The target is FlaF, a regulator of flagellar biosynthesis from Hyphomicrobiales bacteria, and the sequence used here may be a single domain of it. The site lies across helices, where nonpolar side chains mix with polar and acidic ones.

Target sequence: MIQVSYAEIESDSLVGSREREHQLLDQSIAMMDKALAEGPQSLAAVEAMHFTVRIWTHLLQDLAGTDNELPDDLRASLISIGIWILKEAESVRQGEGGSVEQIRDITMILRDGLQ

The binder is a nanobody, starting from this sequence: EVQLVESGGGLVQPGRSLTLSCAASGFTLSKVIMGWYRQAPGKQRELVAAIFGSLIYYADSVKGRFTISRDNAKNSIYLQMNSLRPEDTALYYCAAFDPGANRDYWGQGTQVTVSS

In silico complex, binder last:
Amino acid sequence: MIQVSYAEIESDSLVGSREREHQLLDQSIAMMDKALAEGPQSLAAVEAMHFTVRIWTHLLQDLAGTDNELPDDLRASLISIGIWILKEAESVRQGEGGSVEQIRDITMILRDGLQ
Amino acid sequence: EVQLVESGGGLVQPGRSLTLSCAASGFTLSKVIMGWYRQAPGKQRELVAAIFGSLIYYADSVKGRFTISRDNAKNSIYLQMNSLRPEDTALYYCAAFDPGANRDYWGQGTQVTVSS
């Protein structure tokens, strides 16, 4: 399993960026699977939500950029989902509801659909 | 009022096909994530397939055998299930998620049983 560091998340490399995005989403999914096995108040859940928030903060910045090549409708949909993911992850972290399973399921849809 | 109504389940022999249908009312499919989940007895529910705009997902266990599709005019999604196996036996649910409203919706489920 490939572990991605904070430094690699902040890297703005054009070479392999789609492969990097897929790797980040894969890592997020793997961490959320562990969180589901250990429970929503576990250390695994804290780590999964923190990582998910970090990657989506960067992905949303890229989606908002004026040089993004995605079709406008898809880009808007991904921004809406990303905003929801940030809010849902925070609810999980605060113990105020939120569903790690739903974040993971939606992340799987995005990972496979964005190839 | 939002409703999801599944149909098309049944008892079939291994290797055969079924098509599940889910008719939605009360919202527009193009703005939500639509999916099929299944739950076998004693197991956790799993996401089988989903569609959101042009994005499509399949679980590894069904890739190449199942096809999800959407008909916006009929406000419906479908799951074409080919080469069915006994391990596909489950209660299949249609689900919708609207991220803008932070709401999910579930149908009642339709039983698929694959047995000799």
């Amino acid at each position: 399993m490939i572990q991605v560091s904070y430094a690699e998340i902040e890297s703005d490399s054009l070479v392999g960026s789609r492969e990097r995005e897929h790797q980040l989403l894969d890592q997020s999914i793997a961490m959320m699977d562990k969180a589901l096995a250990e429970g929503p108040q576990s250390l695994a859940a804290v780590e999964a939500m923190h990582f998910t928030v970090r990657i989506w903060t960067h992905l949303l910045q890229d989606l908002a950029g004026t040089d993004n090549e995605l079709p406008d409708d898809l880009r808007a949909s991904l921004i809406s989902i990303g905003i929801w993911i940030l809010k849902e992850a925070e609810s999980v972290r605060q113990g105020e509801g939120g569903s790690v399973e739903q974040i993971r399921d939606i992340t799987m849809i995005l990972r496979d659909g964005l190839q | 009022e939002v409703q999801l109504v599944e149909s098309g389940g049944g008892l079939v022999q291994p290797g055969r096909s079924l098509t599940l249908s889910c008719a939605a009312s009360g919202f527009t499919l193009s703005k939500v994530i639509m999916g099929w989940y299944r739950q076998a007895p004693g197991k956790q529910r799993e996401l089988v397939a989903a569609i959101f705009g042009s994005l499509i997902y399949y679980a590894d266990s069904v890739k190449g055998r199942f096809t999800i599709s959407r008909d916006n005019a009929k406000n419906s999604i479908y799951l074409q299930m080919n080469s069915l196996r006994p391990e596909d036996t489950a209660l299949y649910y249609c689900a919708a998620f609207d991220p803008g409203a932070n709401r999910d919706y579930w149908g009642q489920g339709t039983q698929v049983t694959v047995s000799s």

Residues are numbered sequentially along each chain, not by an antibody scheme. All structures and outcomes here are predictions, and none has been checked by experiment. Each trial mutates the incumbent, the best design so far.

## Trial 1: L55E

The binder's L55, in the CDR2 loop, rests against the target's L74 and G113. What does L55E do? Computed binding goes down sharply, and the model cannot place the binder reliably. A charge is probably costly to bury beside a leucine.

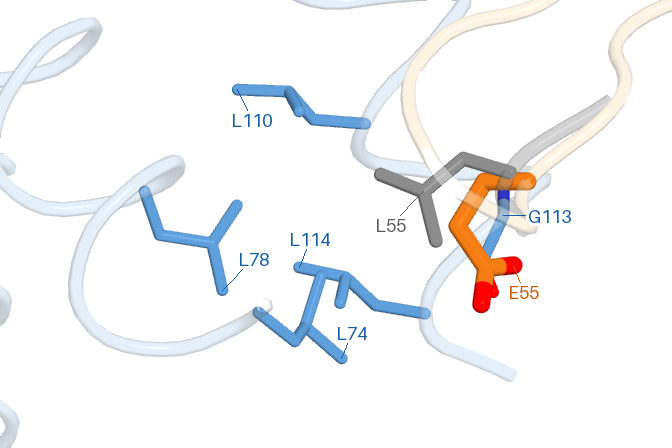
L55E laid onto the incumbent's pose near target L74, L110 and G113, with the old side chain gray, the new one orange and target residues blue. These views use one predicted model apiece and draw its polar contacts as dashes; the text follows the consensus of the predictions, so the two can differ.

## Trial 2: I56V+Y57F

In CDR2, I56 only grazes target D112 and G113, while Y57 lies against M108, I109 and D112. How does I56V+Y57F fare? It comes out behind in the prediction. Both positions keep their partners, so the contacts do not explain the loss, and neither mutation can be singled out.

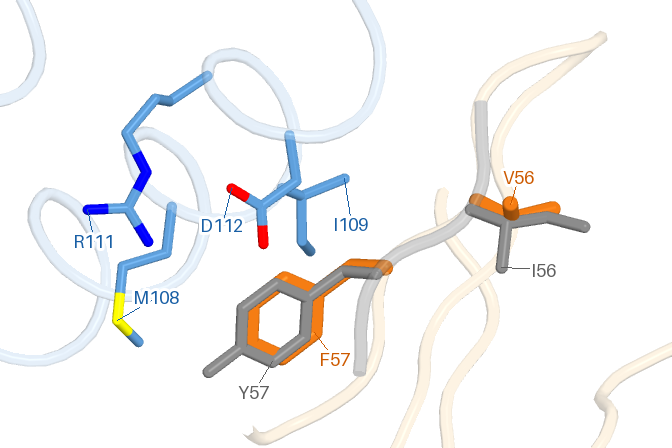
I56V+Y57F beside target M108, I109, R111 and D112.

## Trial 3: A50W+F52H

Also in CDR2, A50 meets target I109, and F52 meets S77 and I81. What follows from A50W+F52H? The variant is far less likely to bind, by the model, and has no dependable pose. Tryptophan may crowd I109, histidine may be too polar for I81, or both.

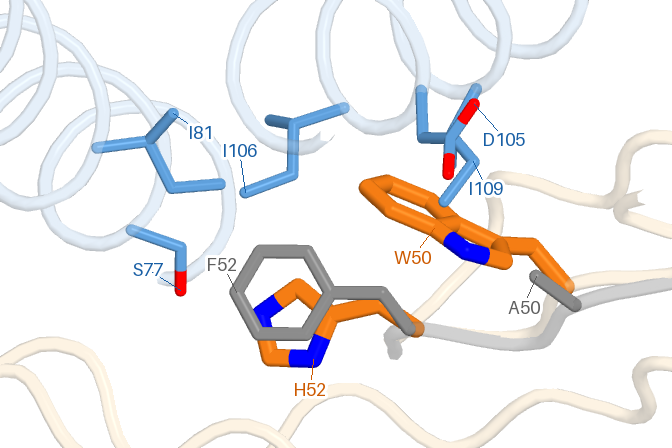
A50W+F52H laid onto the incumbent's pose near target S77, I81 and I109.

## Trial 4: I56T

What if I56T puts a polar side chain where the binder's I56 skims target D112 and G113? Predicted affinity stays about the same, and the incumbent remains. Threonine touches those residues just as lightly, suggesting a peripheral position. Elsewhere, binder I33 picks up target I81.

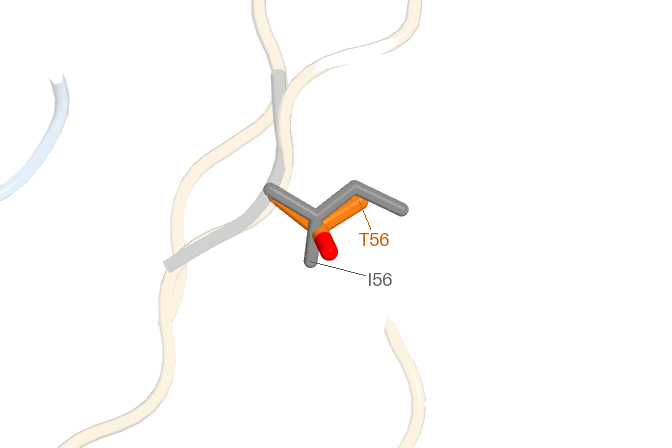
I56T, with no target residue close enough to draw.

## Trial 5: F97L+P99A

In the CDR3 loop, F97 sits against target W84, Q102 and I106, and P99 also meets W84. How does the model judge F97L+P99A? It expects a much weaker binder and finds no trustworthy placement. Poorer packing around W84 is a plausible cause, though either mutation could be responsible.

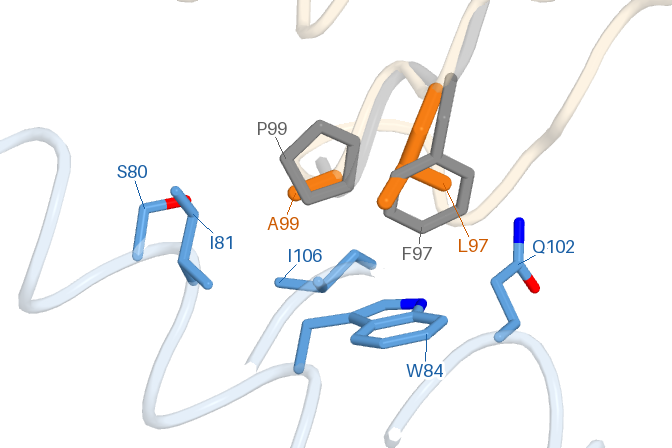
F97L+P99A near target I81, W84, Q102 and I106.

## Trial 6: Y57L+D104L

Binder Y57 covers target M108, I109 and D112, while D104 in CDR3 just brushes Q102. What happens with Y57L+D104L? Predicted affinity decreases greatly, and the pose becomes uncertain. Losing the broad tyrosine ring may matter, but this pairing cannot separate the two mutations.

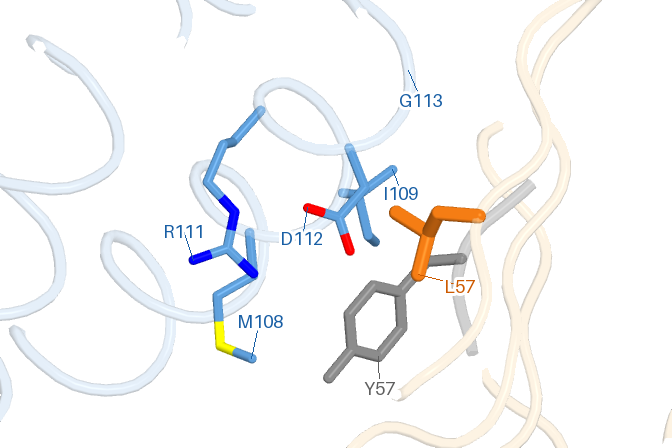
Y57L beside target M108, I109 and D112.

## Trial 7: A50S

The methyl group of binder A50 touches target I109. What comes of adding a hydroxyl with A50S? The variant falls far behind in the prediction, with no reliable pose. This spot probably needs something small and nonpolar, since isoleucine's side chain offers a hydroxyl no hydrogen bond.

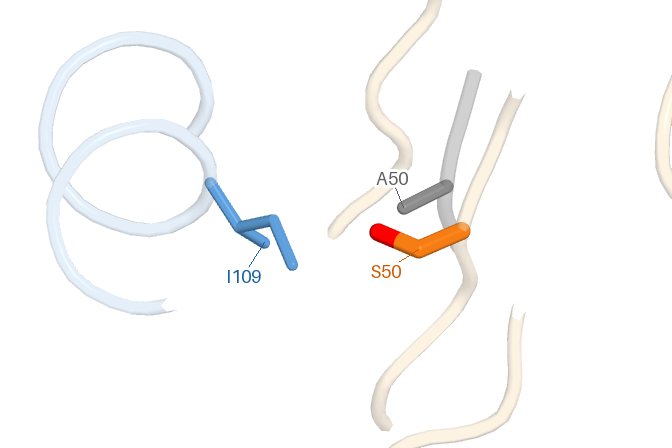
A50S beside target I109.

## Trial 8: Y57G

Y57G removes the binder side chain that spans target M108, I109 and D112. How does the interface respond? Computed binding drops steeply, and the model no longer settles on a pose. With Y57 changed alone, lost packing is the likely cause, perhaps compounded by glycine's flexibility.

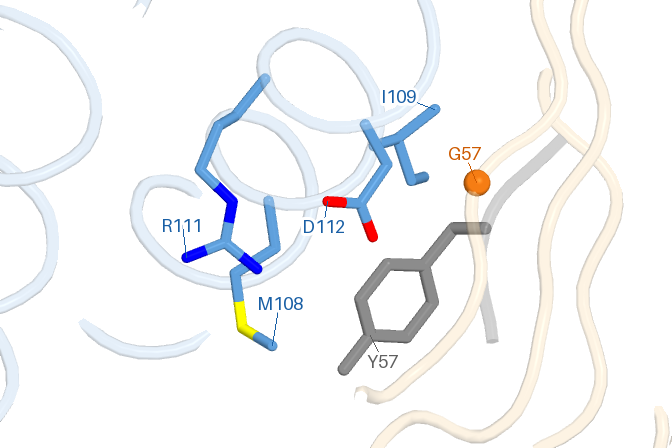
Y57G near target M108, I109 and D112.

## Trial 9: I56L

Binder I56 has only glancing contact with target D112 and G113. Does moving its branch point with I56L matter? The prediction is essentially unchanged, so the starting design is still the incumbent. Leucine makes the same faint contacts, probably too faint for shape to count.

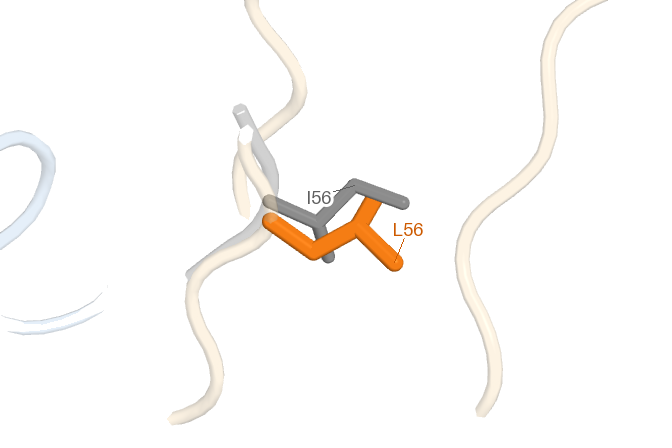
I56L, with no target residue within drawing distance.

## Trial 10: L55M

What does L55M, an unbranched nonpolar replacement, do where binder L55 meets target L74 and G113? Predicted affinity increases, and this variant becomes the incumbent. M55 keeps both partners and reaches target L110 and L114, while binder P99 gains I81. Methionine's flexible chain seems to fit further into this hydrophobic patch, without the charge that glutamate brings.

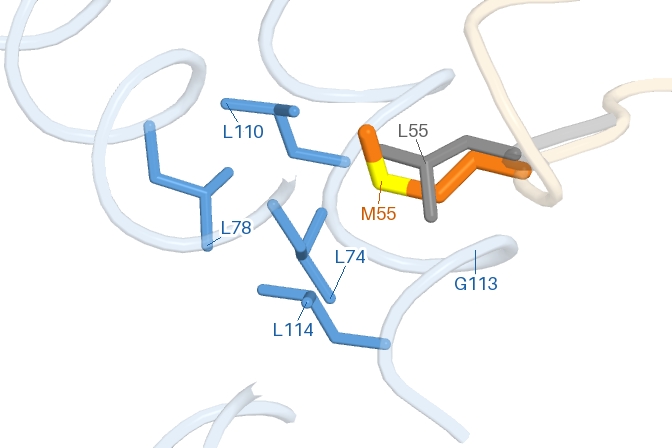
L55M among target L74, L110, G113 and L114.

## Trial 11: I56L

With M55 now next door, binder I56 still only skims target D112 and G113. How does I56L fare in this setting? Computed binding holds roughly level, and the mutation is not kept. The contacts remain marginal, as they do in every substitution here so far.

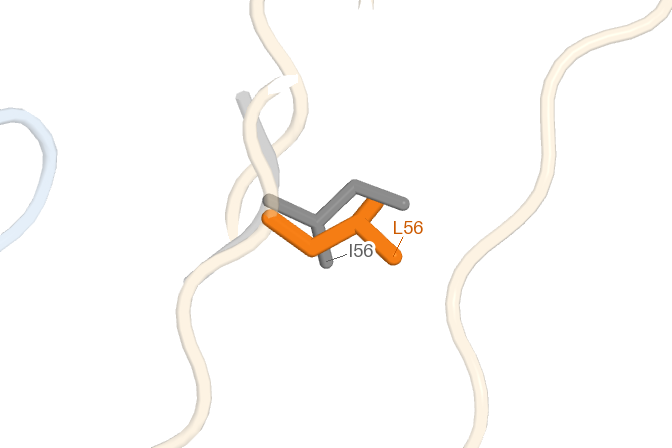
I56L in the M55 design, with no target residue near enough to draw.

## Trial 12: F97R

Binder F97 nestles against target W84, Q102 and I106. What is the effect of F97R? The variant is expected to be a far weaker binder, and its placement is unresolved. Arginine can stack on tryptophan, but burying its charge next to I106 probably costs too much.

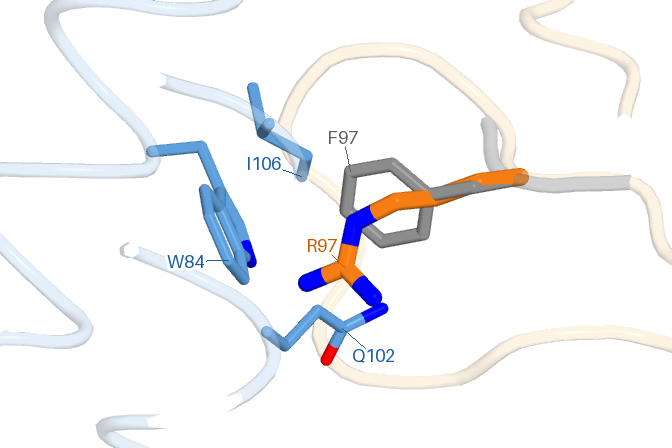
F97R laid onto the incumbent's pose near target W84, Q102 and I106.

## Trial 13: N102S+D104F

In CDR3, the binder's N102 touches and hydrogen-bonds to target W84, while D104 hardly reaches target Q102. Where does N102S+D104F land? It comes out ahead in the prediction, and both mutations join M55 in the incumbent.

S102 still touches W84 but loses the hydrogen bond, and F104 lies against target W84, Q102 and I106. Binder I33, M55 and F97 lose contact with target I106, L74 and Q102, respectively. The new aromatic packing plausibly outweighs these losses, although neither mutation is tested alone.

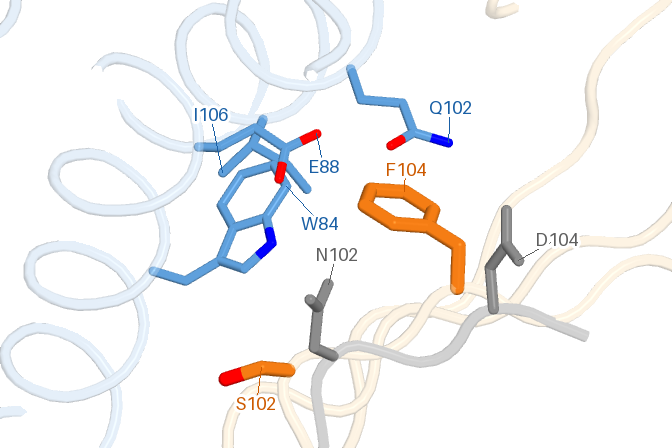
N102S+D104F near target W84, Q102 and I106.

## Trial 14: F97W

Binder F97 now shares target W84 and I106 with F104. What does the larger ring of F97W bring? Predicted affinity decreases, so phenylalanine stays. W97 keeps both partners and adds I81, but F104 loses W84 and I106. The bigger ring appears to gain its space at its neighbor's expense.

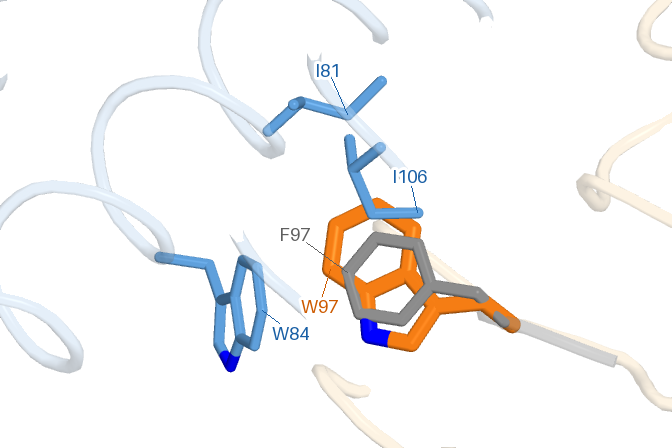
F97W beside target I81, W84 and I106.

## Trial 15: F52L

In the incumbent, binder F52 rests on target S77. What changes with F52L? The variant is about as likely to bind, by the model, and is not adopted. L52 only grazes S77 and I81. Binder I33 regains target I106, while framework R45 loses its salt bridge to target E101. These shifts may offset one another.

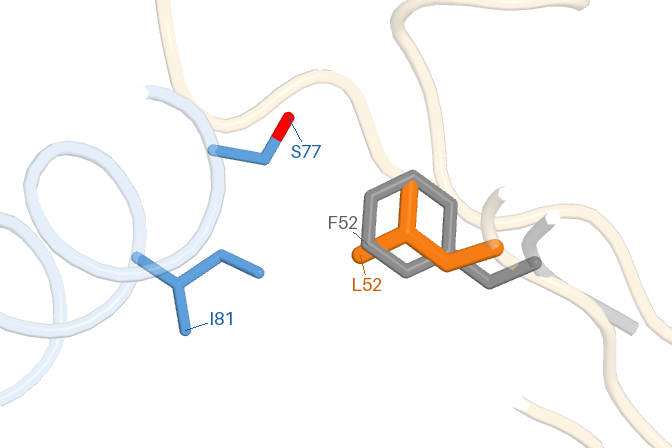
F52L near target S77 and I81.

## Trial 16: G53F

G53 in CDR2 has no consistent contact with the target. What happens when G53F gives it a ring? Computed binding goes up, and F53 enters the incumbent. It lies against target D73, L74 and S77, while binder F52 gains L74 and L110 and binder I33 recovers I106. The ring probably covers unused helix surface and may help seat its neighbor.

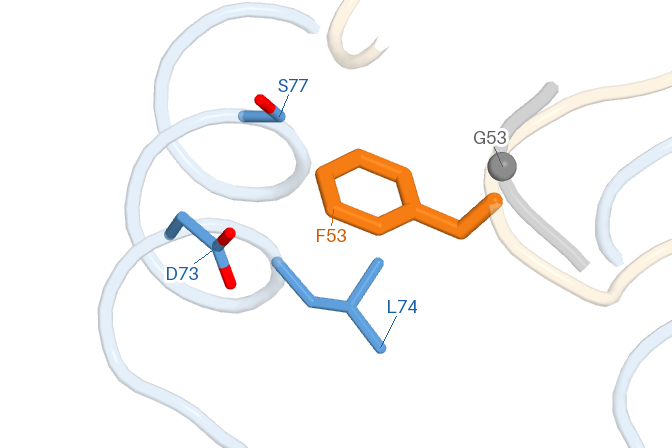
G53F beside target D73, L74 and S77.

## Trial 17: G100Q

G100 in CDR3 has no lasting target contact. What happens when G100Q gives it an amide side chain? Predicted affinity hardly moves, and the incumbent stands. Q100 forms a hydrogen bond to target S80, which may do little more than replace bonds to water.

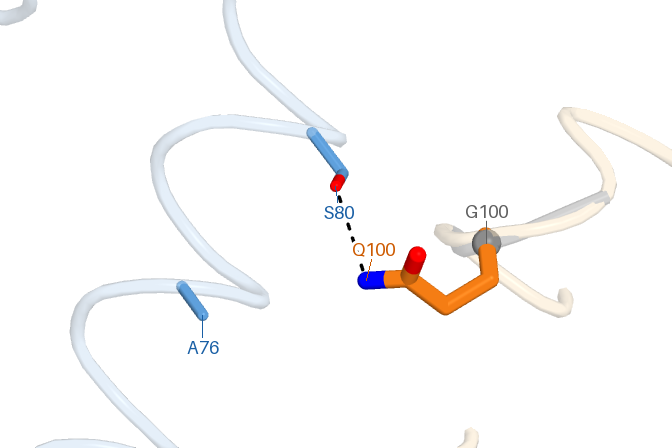
G100Q near target A76 and S80.

## Trial 18: Y57M+F97S

Binder Y57 contacts target M108, I109 and D112, and F97 contacts W84 and I106. How does Y57M+F97S compare? It comes out far behind in the prediction. M57 retains the tyrosine's partners, whereas S97 loses W84 and scarcely reaches I106. That points toward F97S, though Y57M may also contribute.

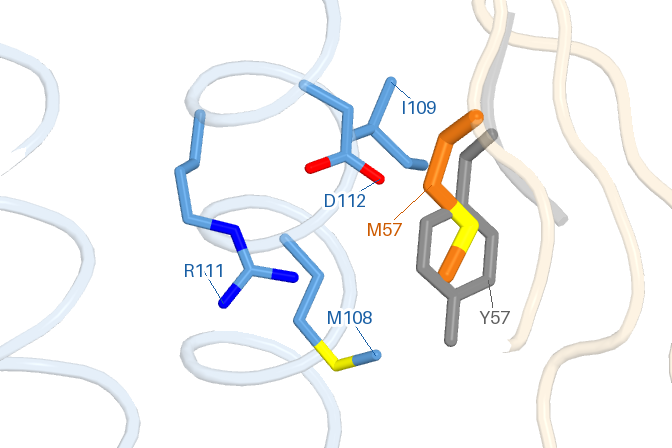
Y57M beside target M108, I109 and D112.

## Trial 19: P99A

Binder P99 now leans on target I81. What does P99A do alone? Computed binding is about unchanged, and proline is retained. A99 touches S80 and I81, and binder I33 also gains I81. This tolerance suggests that F97L drives the loss in trial 5, although the surrounding design differs.

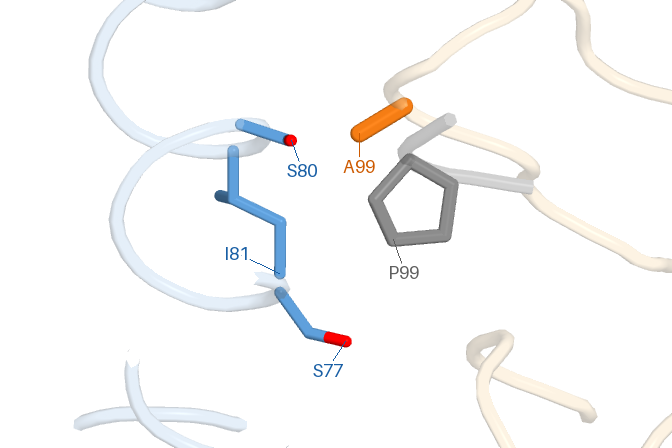
P99A near target S77, S80 and I81.

## The resulting design

The best design is the incumbent from trial 16, carrying G53F+L55M+N102S+D104F. It is expected to be a much stronger binder than the starting nanobody.

Final sequence: EVQLVESGGGLVQPGRSLTLSCAASGFTLSKVIMGWYRQAPGKQRELVAAIFFSMIYYADSVKGRFTISRDNAKNSIYLQMNSLRPEDTALYYCAAFDPGASRFYWGQGTQVTVSS

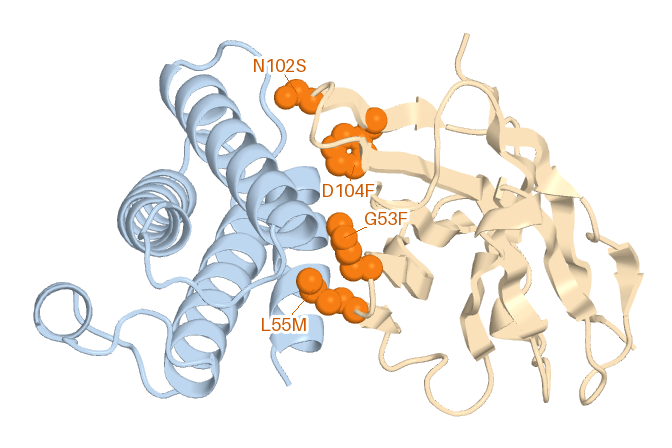
The whole final complex, with the target pale blue, the binder pale orange and the side chains that differ from the start as orange spheres.

## What this target wants

The predictions favor nonpolar and aromatic side chains spread across the target's helices. In CDR2, that means phenylalanine at 53 against target D73, L74 and S77, methionine at 55 against L74 and G113, a small alanine at 50 against I109, and tyrosine at 57 across M108, I109 and D112. In CDR3, they favor phenylalanines at 97 and 104 sharing target W84 and I106, with F104 supported only in combination with S102. Framework Y37 hydrogen-bonds to target D105, and framework L47 meets D105 and I109, though neither is varied.

Binder positions 56, 99 and 100 tolerate the single mutations tried without predicted gain, as does 52 with leucine. The predictions argue against charge at 55 or 97, a polar group at 50, stripping the side chain from 57, and a ring at 97 large enough to displace F104. A new contact is worth judging together with what it costs the residues around it.